The target is ribosomal protein S18-alanine N-acetyltransferase from Pseudomonadota.

Target sequence: MAHTVRPASPVDASGLAAIDTRVNISPWTETQFAAACAGGEGNHAWALVVEEDGRLEGFVVVSQVLDEATLLSIAIAPPQQRRGLGRLLLSAALARAQRDGAQRCLLEVRETNVAARRLYTENGFALDGVRKNYYPCEGGREDAVLMSKELKGTANECA

Starting sequence of the 64-residue minibinder: MAFSQHPPDYEEWYEREAVYVGNRLVELIEEAIEEGKSPEAALKLVKEFVEYMELMYFILFGDQ

Modelled complex:
């Protein structure tokens, strides 16, 4: 089936919050998503969505300042097999970040999230470090893995 | 499925931004000075960073 990646706008905020509530322990509110999707001059936060047959299937949220981008969140709705949608969103987000001037993209991920760490490694992210006890979890806290990918040196060589 | 999650609290986010992004701001200002750019160029970088920090604080930790 065909799927489409497009920029999010504030009218998407309720749909994004609905997905996030289903997949995250500490979901963002609709107000938080609306702020990330608001746009405007000097937009330091933005999001992309992936749709299939008009239904929101997932999103990625990015912050970008100076020449640095940070992947804040990426999530896929659970009701269908969604193989490849996370990779599709990640690739589109990195391309936009690079076009917008980012030389590097950073992220944080739970140490125990093996699937996400595999996705990032397969897409060129390298380990930068570990932040001890960064994320709350059942019965305590767990570490975050910090990863980054260089985006510089490729902007003028694409067709 | 969630692949990445936003920072969990203000203190962890703030320390990251102060060290990581703040250090990049200083480097870019130093580069602008070495290139002979006006003080206005440096001010624009500082304003961009402040706007970013305010927006991210609101998005990540702002609760109405």
């Amino acid at each position: 089936m065909a799927h489409t990646v497009r920029p999010a706008s504030p009218v998407d905020a309720s749909g994004l919050a609905a997905i996030d509530t289903r997949v995250n322990i500490s979901p963002w509110t609709e107000t938080q998503f609306a702020a990330a999707c608001a746009g405007g001059e000097g937009n330091h936060a933005w999001a992309l969505v992936v749709e299939e047959d008009g239904r929101l299937e997932g999103f990625v949220v990015v912050s970008q300042v100076l020449d640095e981008a940070t992947l804040l969140s990426i999530a896929i709705a659970p009701p269908q097999q969604r193989r490849g949608l996370g990779r599709l969103l990640l690739s589109a987000a990195l391309a936009r970040a690079q076009r917008d001037g980012a030389q590097r993209c950073l992220l944080e991920v739970r140490e125990t999230n093996v699937a996400a760490r595999r996705l990032y490694t397969e897409n060129g992210f390298a380990l930068d470090g570990v932040r001890k006890n960064y994320y709350p979890c059942e019965g305590g806290r767990e570490d975050a893995v910090l990863m980054s990918k260089e985006l510089k040196g490729t902007a003028n060589e694409c067709a | 499925m969630a692949f990445s999650q936003h920072p969990p609290d203000y203190e962890e986010w703030y320390e990251r931004e102060a060290v990581y992004v703040g250090n990049r701001l200083v480097e870019l200002i130093e580069e602008a000075i070495e290139e002979g750019k006006s003080p206005e160029a440096a001010l624009k970088l500082v304003k961009e960073f402040v706007e970013y920090m305010e927006l991210m604080y609101f998005i990540l930790f702002g609760d109405q």

All structures and binding effects described here are computed, and none has been measured.

Q: Does the binder substitution A2S raise, lower or preserve binding?

A: It is predicted to preserve it. Like alanine, serine rests against target V23 and keeps a backbone hydrogen bond to N113. It adds a hydrogen bond to target N24, while binder M1 loses touch with target A115, with no net benefit. The starting design remains the reference, the best design so far, on which each mutant is built.

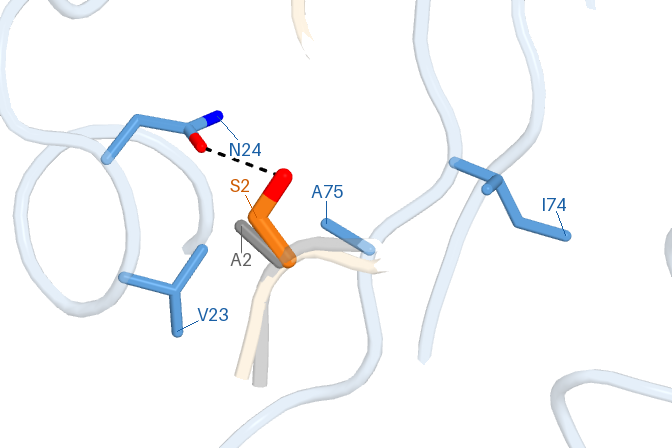
A2S beside target V23, N24, I74 and A75, with the old side chain gray, the new one orange and target residues blue. Only one of the repeated predictions is pictured each time, with dashes for its possible hydrogen bonds; the text follows the consensus of the predictions, so the two can differ.

Q: Should we consider H6R a downgrade from the reference?

A: No, it is a predicted upgrade. The histidine, in a binder loop, lies against target W28 and hydrogen-bonds to it and to the backbones of S26 and L72. Arginine keeps the W28 packing and trades those bonds for a salt bridge with target D20 and a hydrogen bond to S73. Its reach and positive charge probably help, although neighboring contacts also shift. H6R joins the reference.

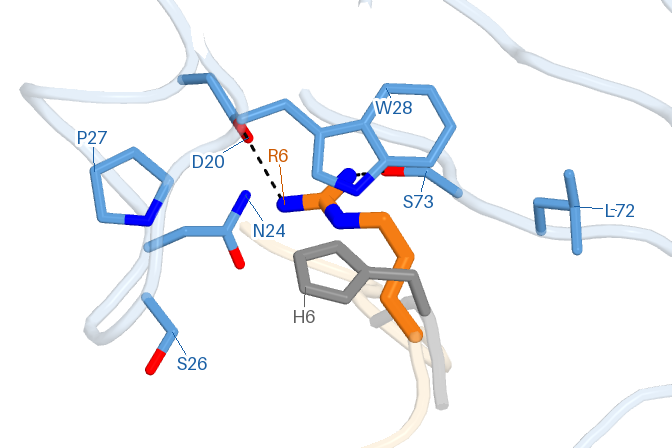
H6R with target D20, S26, W28, L72 and S73.

Q: Does I59R leave the target more firmly bound?

A: No, far less firmly in the model. In the binder's second helix, I59 nestles against target W28, A35 and A36, whereas arginine only grazes Q32 and L72. Binder R6 also loses its hold on target D20, W28 and S73. A long, charged side chain seems a poor fit for this nonpolar patch.

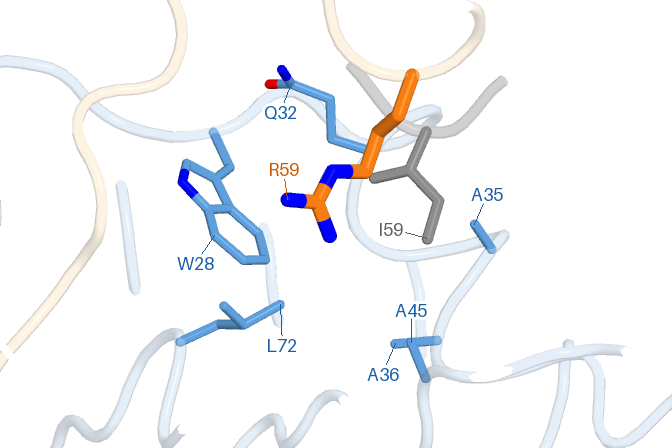
I59R with target W28, Q32, A35, A36 and L72.

Q: Should we worry that Y52F might wreck binding?

A: No, the prediction leaves binding about where it was. Binder Y52, also in the second helix, sits against target H44, S63 and V65 and hydrogen-bonds to S63. Phenylalanine keeps the packing without the bond, which suggests that the ring matters more than its hydroxyl. The reference keeps Y52.

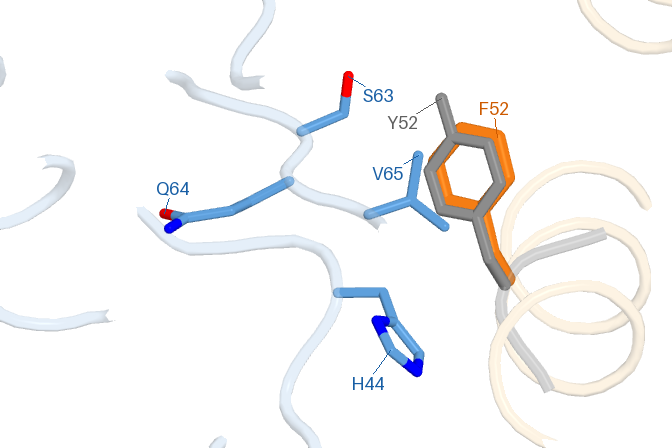
Y52F with target H44, S63, Q64 and V65.

Q: Is R6G something we would regret ordering?

A: Probably, since predicted binding gets worse. Glycine forms backbone hydrogen bonds with target L72 and Y135, but has no side chain to replace arginine's contacts with D20, W28 and S73. This site appears to need filling, and glycine may also loosen the loop. R6 stays.

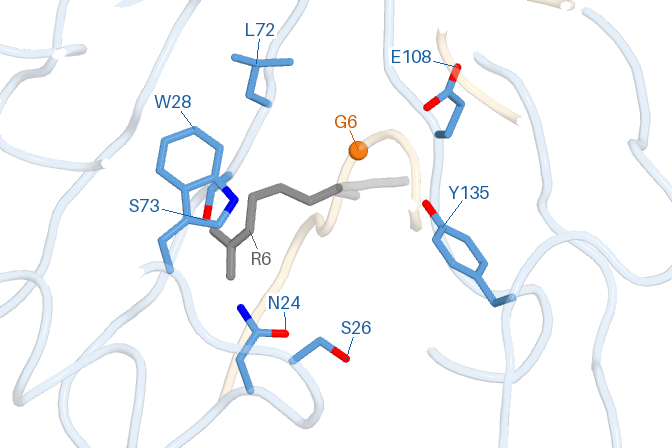
R6G with target W28, L72, S73 and Y135.

Q: What does Y52K do to binding?

A: It lowers predicted binding sharply. The mutant cannot be placed reliably on the target, so there are no new contacts to interpret. Since phenylalanine is tolerated, a plausible explanation is that a flexible, charged lysine cannot stand in for a flat ring against target H44, S63 and V65.

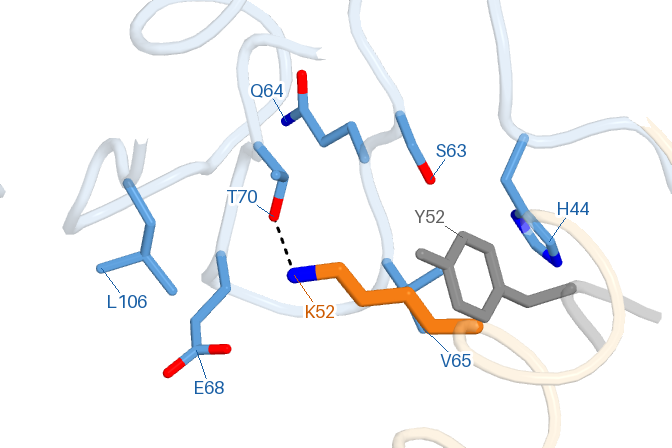
Y52K with target H44, S63, V65 and E68.

Q: Is F3L a step down from the reference?

A: No, it is computed to be a lateral move. In the binder's N-terminal strand, F3 pairs its backbone with target I74 and sets its ring against I74, A116 and L119. Leucine gives up L119 but retains the strand pairing and the other two contacts, so a smaller hydrophobic group seems adequate. The reference keeps F3.

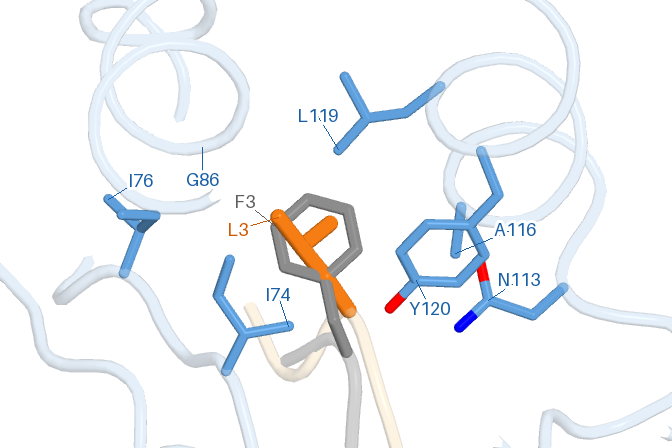
F3L with target I74, A116, L119 and Y120.

Q: Does L55M hold the target more tightly than the reference does?

A: No, about as tightly, by prediction. Both side chains reach from the second helix to target H44 and A45, and the loss of a hydrogen bond from binder E51 to target H44 has no evident cost. Two nonpolar residues of similar size apparently serve equally well, and L55 stays.

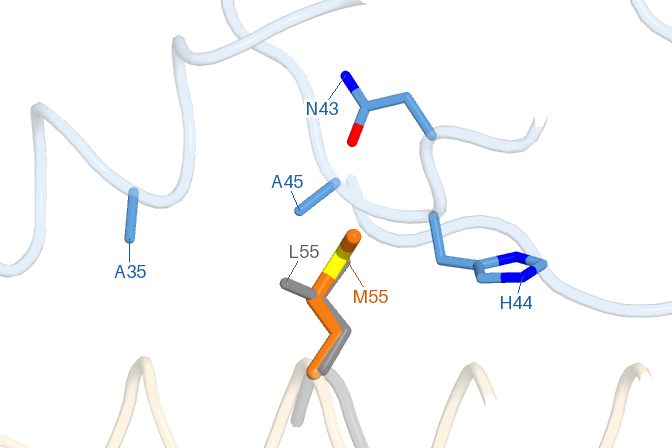
L55M with target A35, N43, H44 and A45.

Q: Is there reason to be nervous about L45Q?

A: Yes, binding is predicted to worsen greatly. Binder L45 meets target L66, as do L28 and R24 from the binder's first helix. Glutamine still touches L66, but binder R24 loses that contact, and binder E48 loses its contact with target V65 and its hydrogen bond to the L66 backbone. A polar amide probably disrupts the hydrophobic cradle around this target leucine.

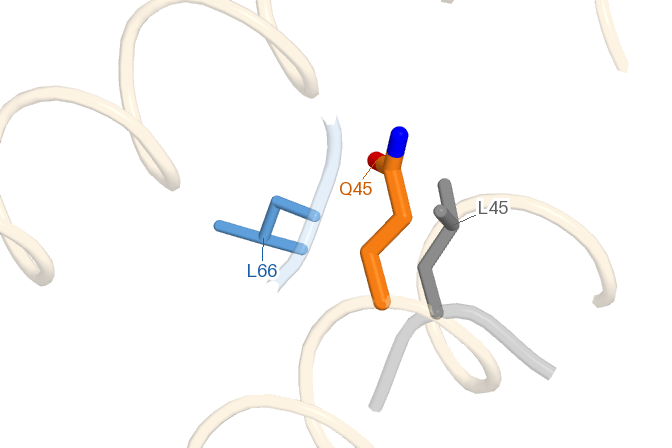
L45Q beside target L66.

Q: Would we be sorry to have ordered Y52D?

A: Probably, as modelled binding weakens. Aspartate hydrogen-bonds to target H44 and the L66 backbone and touches Q64 and V65, but leaves S63. The new bonds apparently do not repay the loss of the ring. With both charged replacements faring worse and phenylalanine holding level, position 52 seems to prefer an uncharged aromatic.

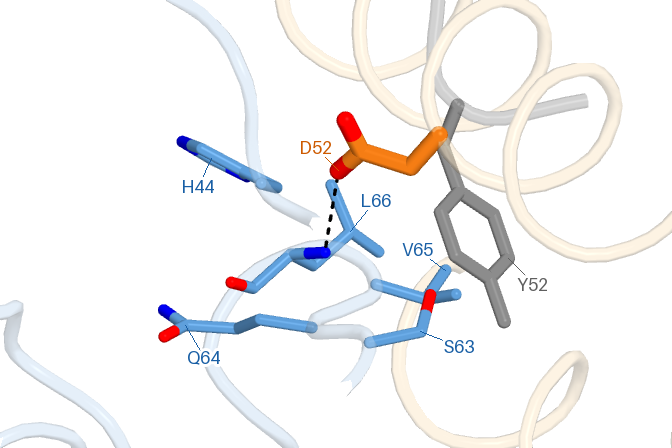
Y52D with target H44, S63, Q64, V65 and L66.

Q: Which way does L60Y move binding?

A: Downward, according to the computation. At the end of the binder's second helix, L60 only brushes target Q32. Tyrosine reaches target W28, but binder R6 loses its contacts with W28, D20 and S73 and pairs with target E108 instead. The larger ring may gain its contact by displacing a more useful one. L60 stays.

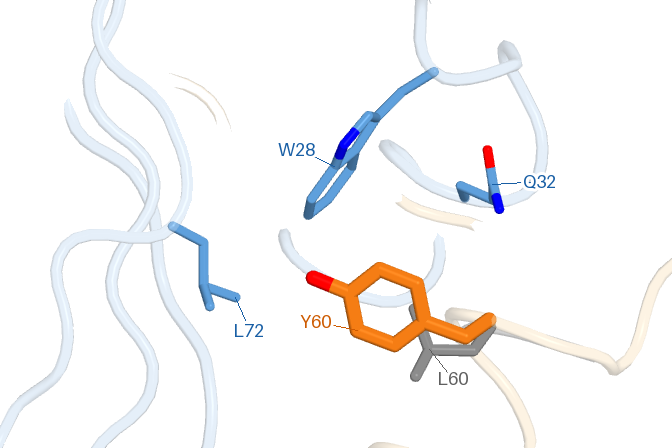
L60Y with target W28, Q32 and L72.

Q: Does Q5E count as a downgrade?

A: No, the model makes it an upgrade. In the reference, the loop residue Q5 touches target E108 and V109 and makes backbone hydrogen bonds with L72 and Y135. Glutamate instead forms a salt bridge with target R110 and lies against Y135, while binder S4 regains hydrogen bonds to target Y120 and the E108 backbone. The new charge pair is a likely source of the gain, which comes even though binder R6 loses its bonds to target D20 and S73. Q5E is carried forward alongside H6R.

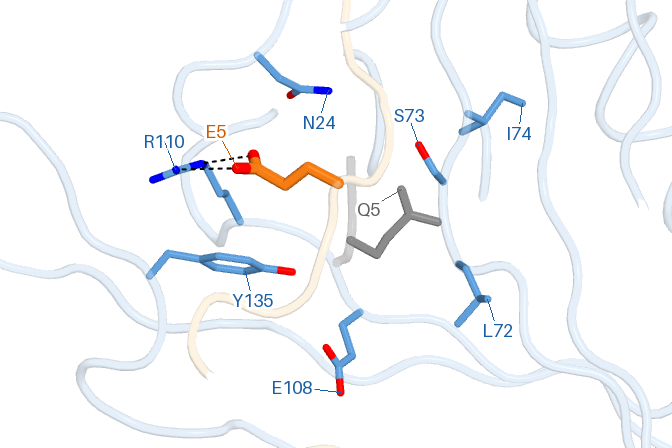
Q5E with target L72, E108, R110 and Y135.

Q: Does R6F give a firmer grip on the target?

A: Yes, a firmer one is predicted. With E5 beside it, binder R6 only leans on target S26 and W28. Phenylalanine settles into a pocket formed by target W28, F33, F59, V61 and L72, touching D20 and S73 too. That lining is largely aromatic and aliphatic, so burying a nonpolar ring probably pays better than keeping an arginine that has lost its salt bridge. The reference now carries E5 and F6.

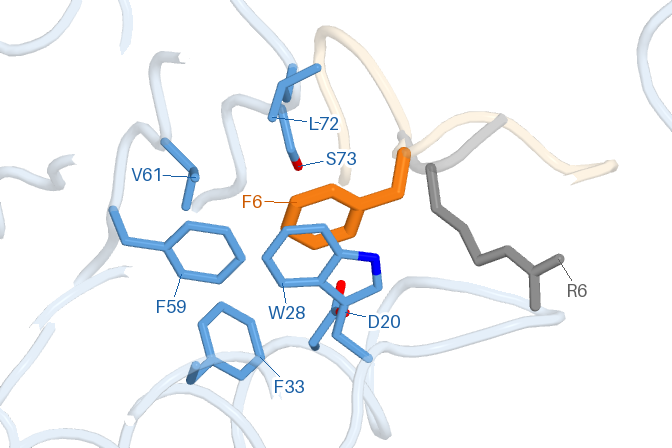
R6F with target D20, W28, F33, F59, V61, L72 and S73.

Q: Should R24P worry us?

A: Yes, predicted binding falls steeply, and the model finds no dependable placement for the mutant. Binder R24 lies against target L66 and forms a salt bridge with D67. Proline cannot make that bridge, and it lacks the backbone NH needed in the middle of a helix. Either the missing charge or a distorted first helix could be responsible.

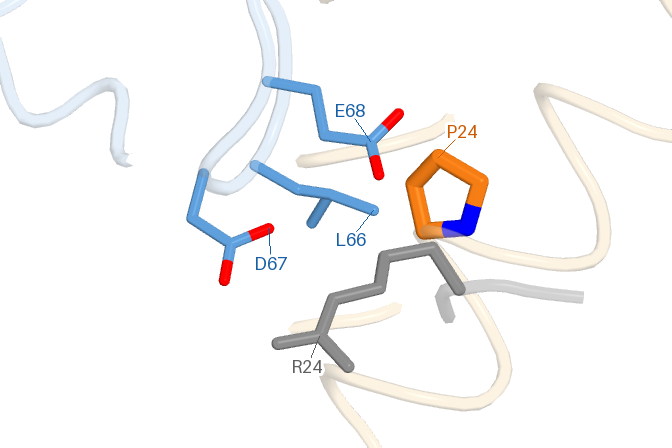
R24P, laid onto the earlier design's pose, with target L66, D67 and E68.

Q: Would ordering I59K be a cause for regret?

A: Very likely, because computed binding is much worse. Lysine only skims target Q32 and A35, giving up isoleucine's packing with W28, A35 and A36 and its backbone hydrogen bond to Q32. This repeats the arginine result in a different background, strengthening the inference that the patch wants a compact hydrophobic side chain.

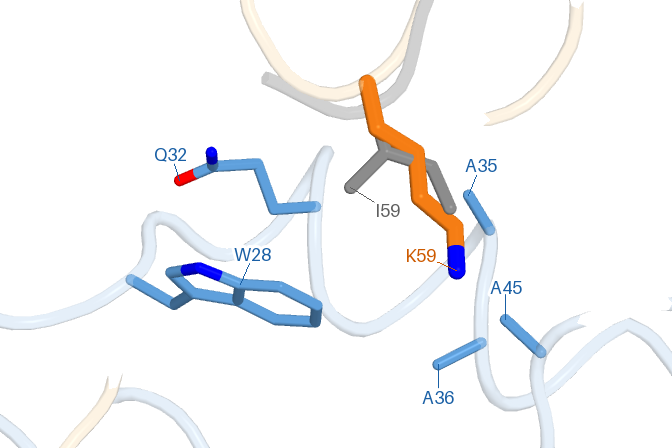
I59K with target W28, Q32, A35 and A36.

Q: Does M1L raise binding, lower it or leave it alone?

A: It is expected to leave it alone. Binder M1 begins the strand with a backbone hydrogen bond to target I76. Leucine loses that bond and makes only glancing contact with target V23 and Q81, so this end of the strand seems to contribute little. M1 stays.

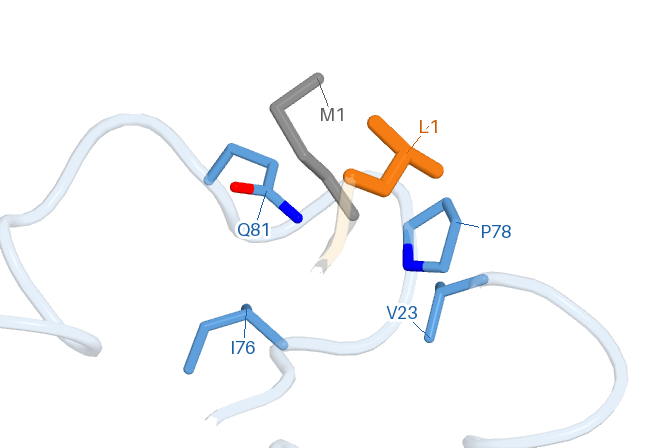
M1L with target V23, I76, P78 and Q81.

Q: Should E5T be regarded as a step backward?

A: Yes, a large one in the prediction. Binder E5 lies against target N24 and R110 and forms a salt bridge with R110. Threonine, shorter and uncharged, keeps only N24, and binder F6 loses contact with target D20 and F59. Since glutamate also outperforms glutamine, its negative charge probably matters, and threonine's branching may additionally unsettle the loop.

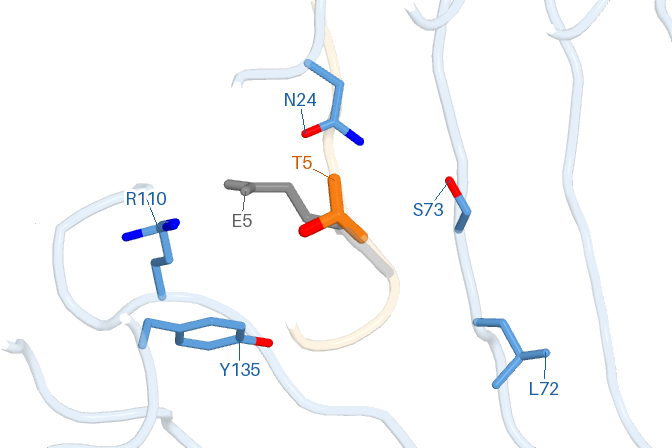
E5T with target N24, R110 and Y135.

Q: Is the target held more firmly with M1F?

A: No, just about as firmly in the model. Phenylalanine keeps methionine's backbone hydrogen bond to target I76 and adds a contact with N113, without a clear gain. Binder position 1 appears indifferent among the three hydrophobic residues tried, and the reference is unchanged.

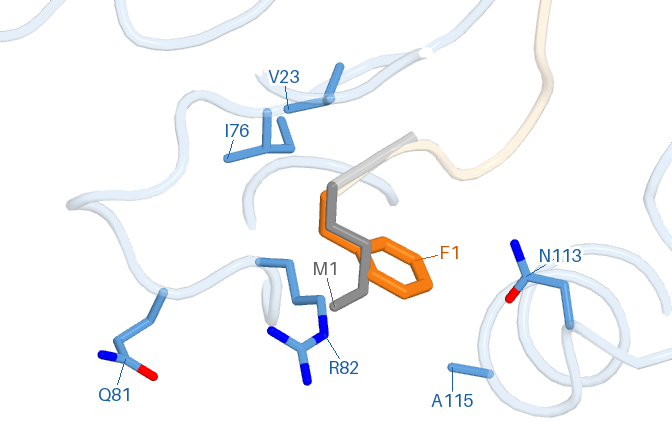
M1F with target V23, I76, Q81 and N113.

The best design overall differs from the start by Q5E and H6F, the latter reached by way of arginine. It is predicted to bind far better than the start, with a confidently modelled interface.

Final sequence: MAFSEFPPDYEEWYEREAVYVGNRLVELIEEAIEEGKSPEAALKLVKEFVEYMELMYFILFGDQ

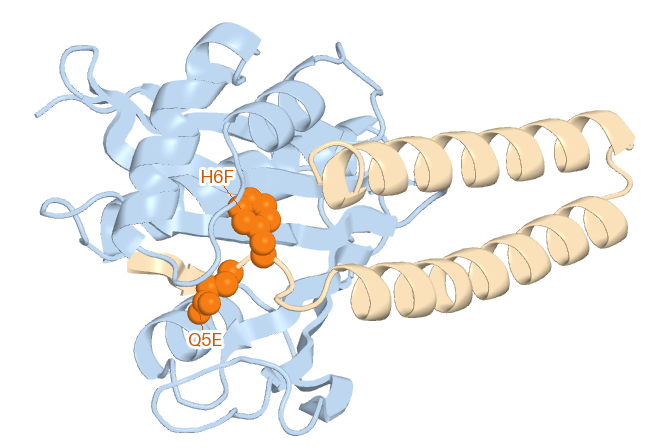
The whole final complex, with the target pale blue, the binder pale orange and the side chains that differ from the start as orange spheres.

What does this target want from a binder? The predictions favor an N-terminal strand paired with target I74, with phenylalanine or leucine at binder position 3 facing I74 and A116. In the following loop, they favor glutamate at position 5 to meet target R110 and phenylalanine at position 6 to fill the pocket of target W28, F33, F59, V61 and L72.

Along the helices, they favor leucine at binder position 45 against target L66, an aromatic ring at 52 against H44, S63 and V65, and isoleucine at 59 against W28, A35 and A36. Binder R24 is worth keeping beside target D67, although only proline has been tried in its place. Binder positions 1, 2 and 55 tolerate the substitutions tested.

The predictions disfavor charged side chains at binder positions 52 and 59, glutamine at 45, threonine at 5, glycine at 6, proline at 24 and a bulky tyrosine at 60. Throughout, an added contact is best judged together with whatever its neighbors give up.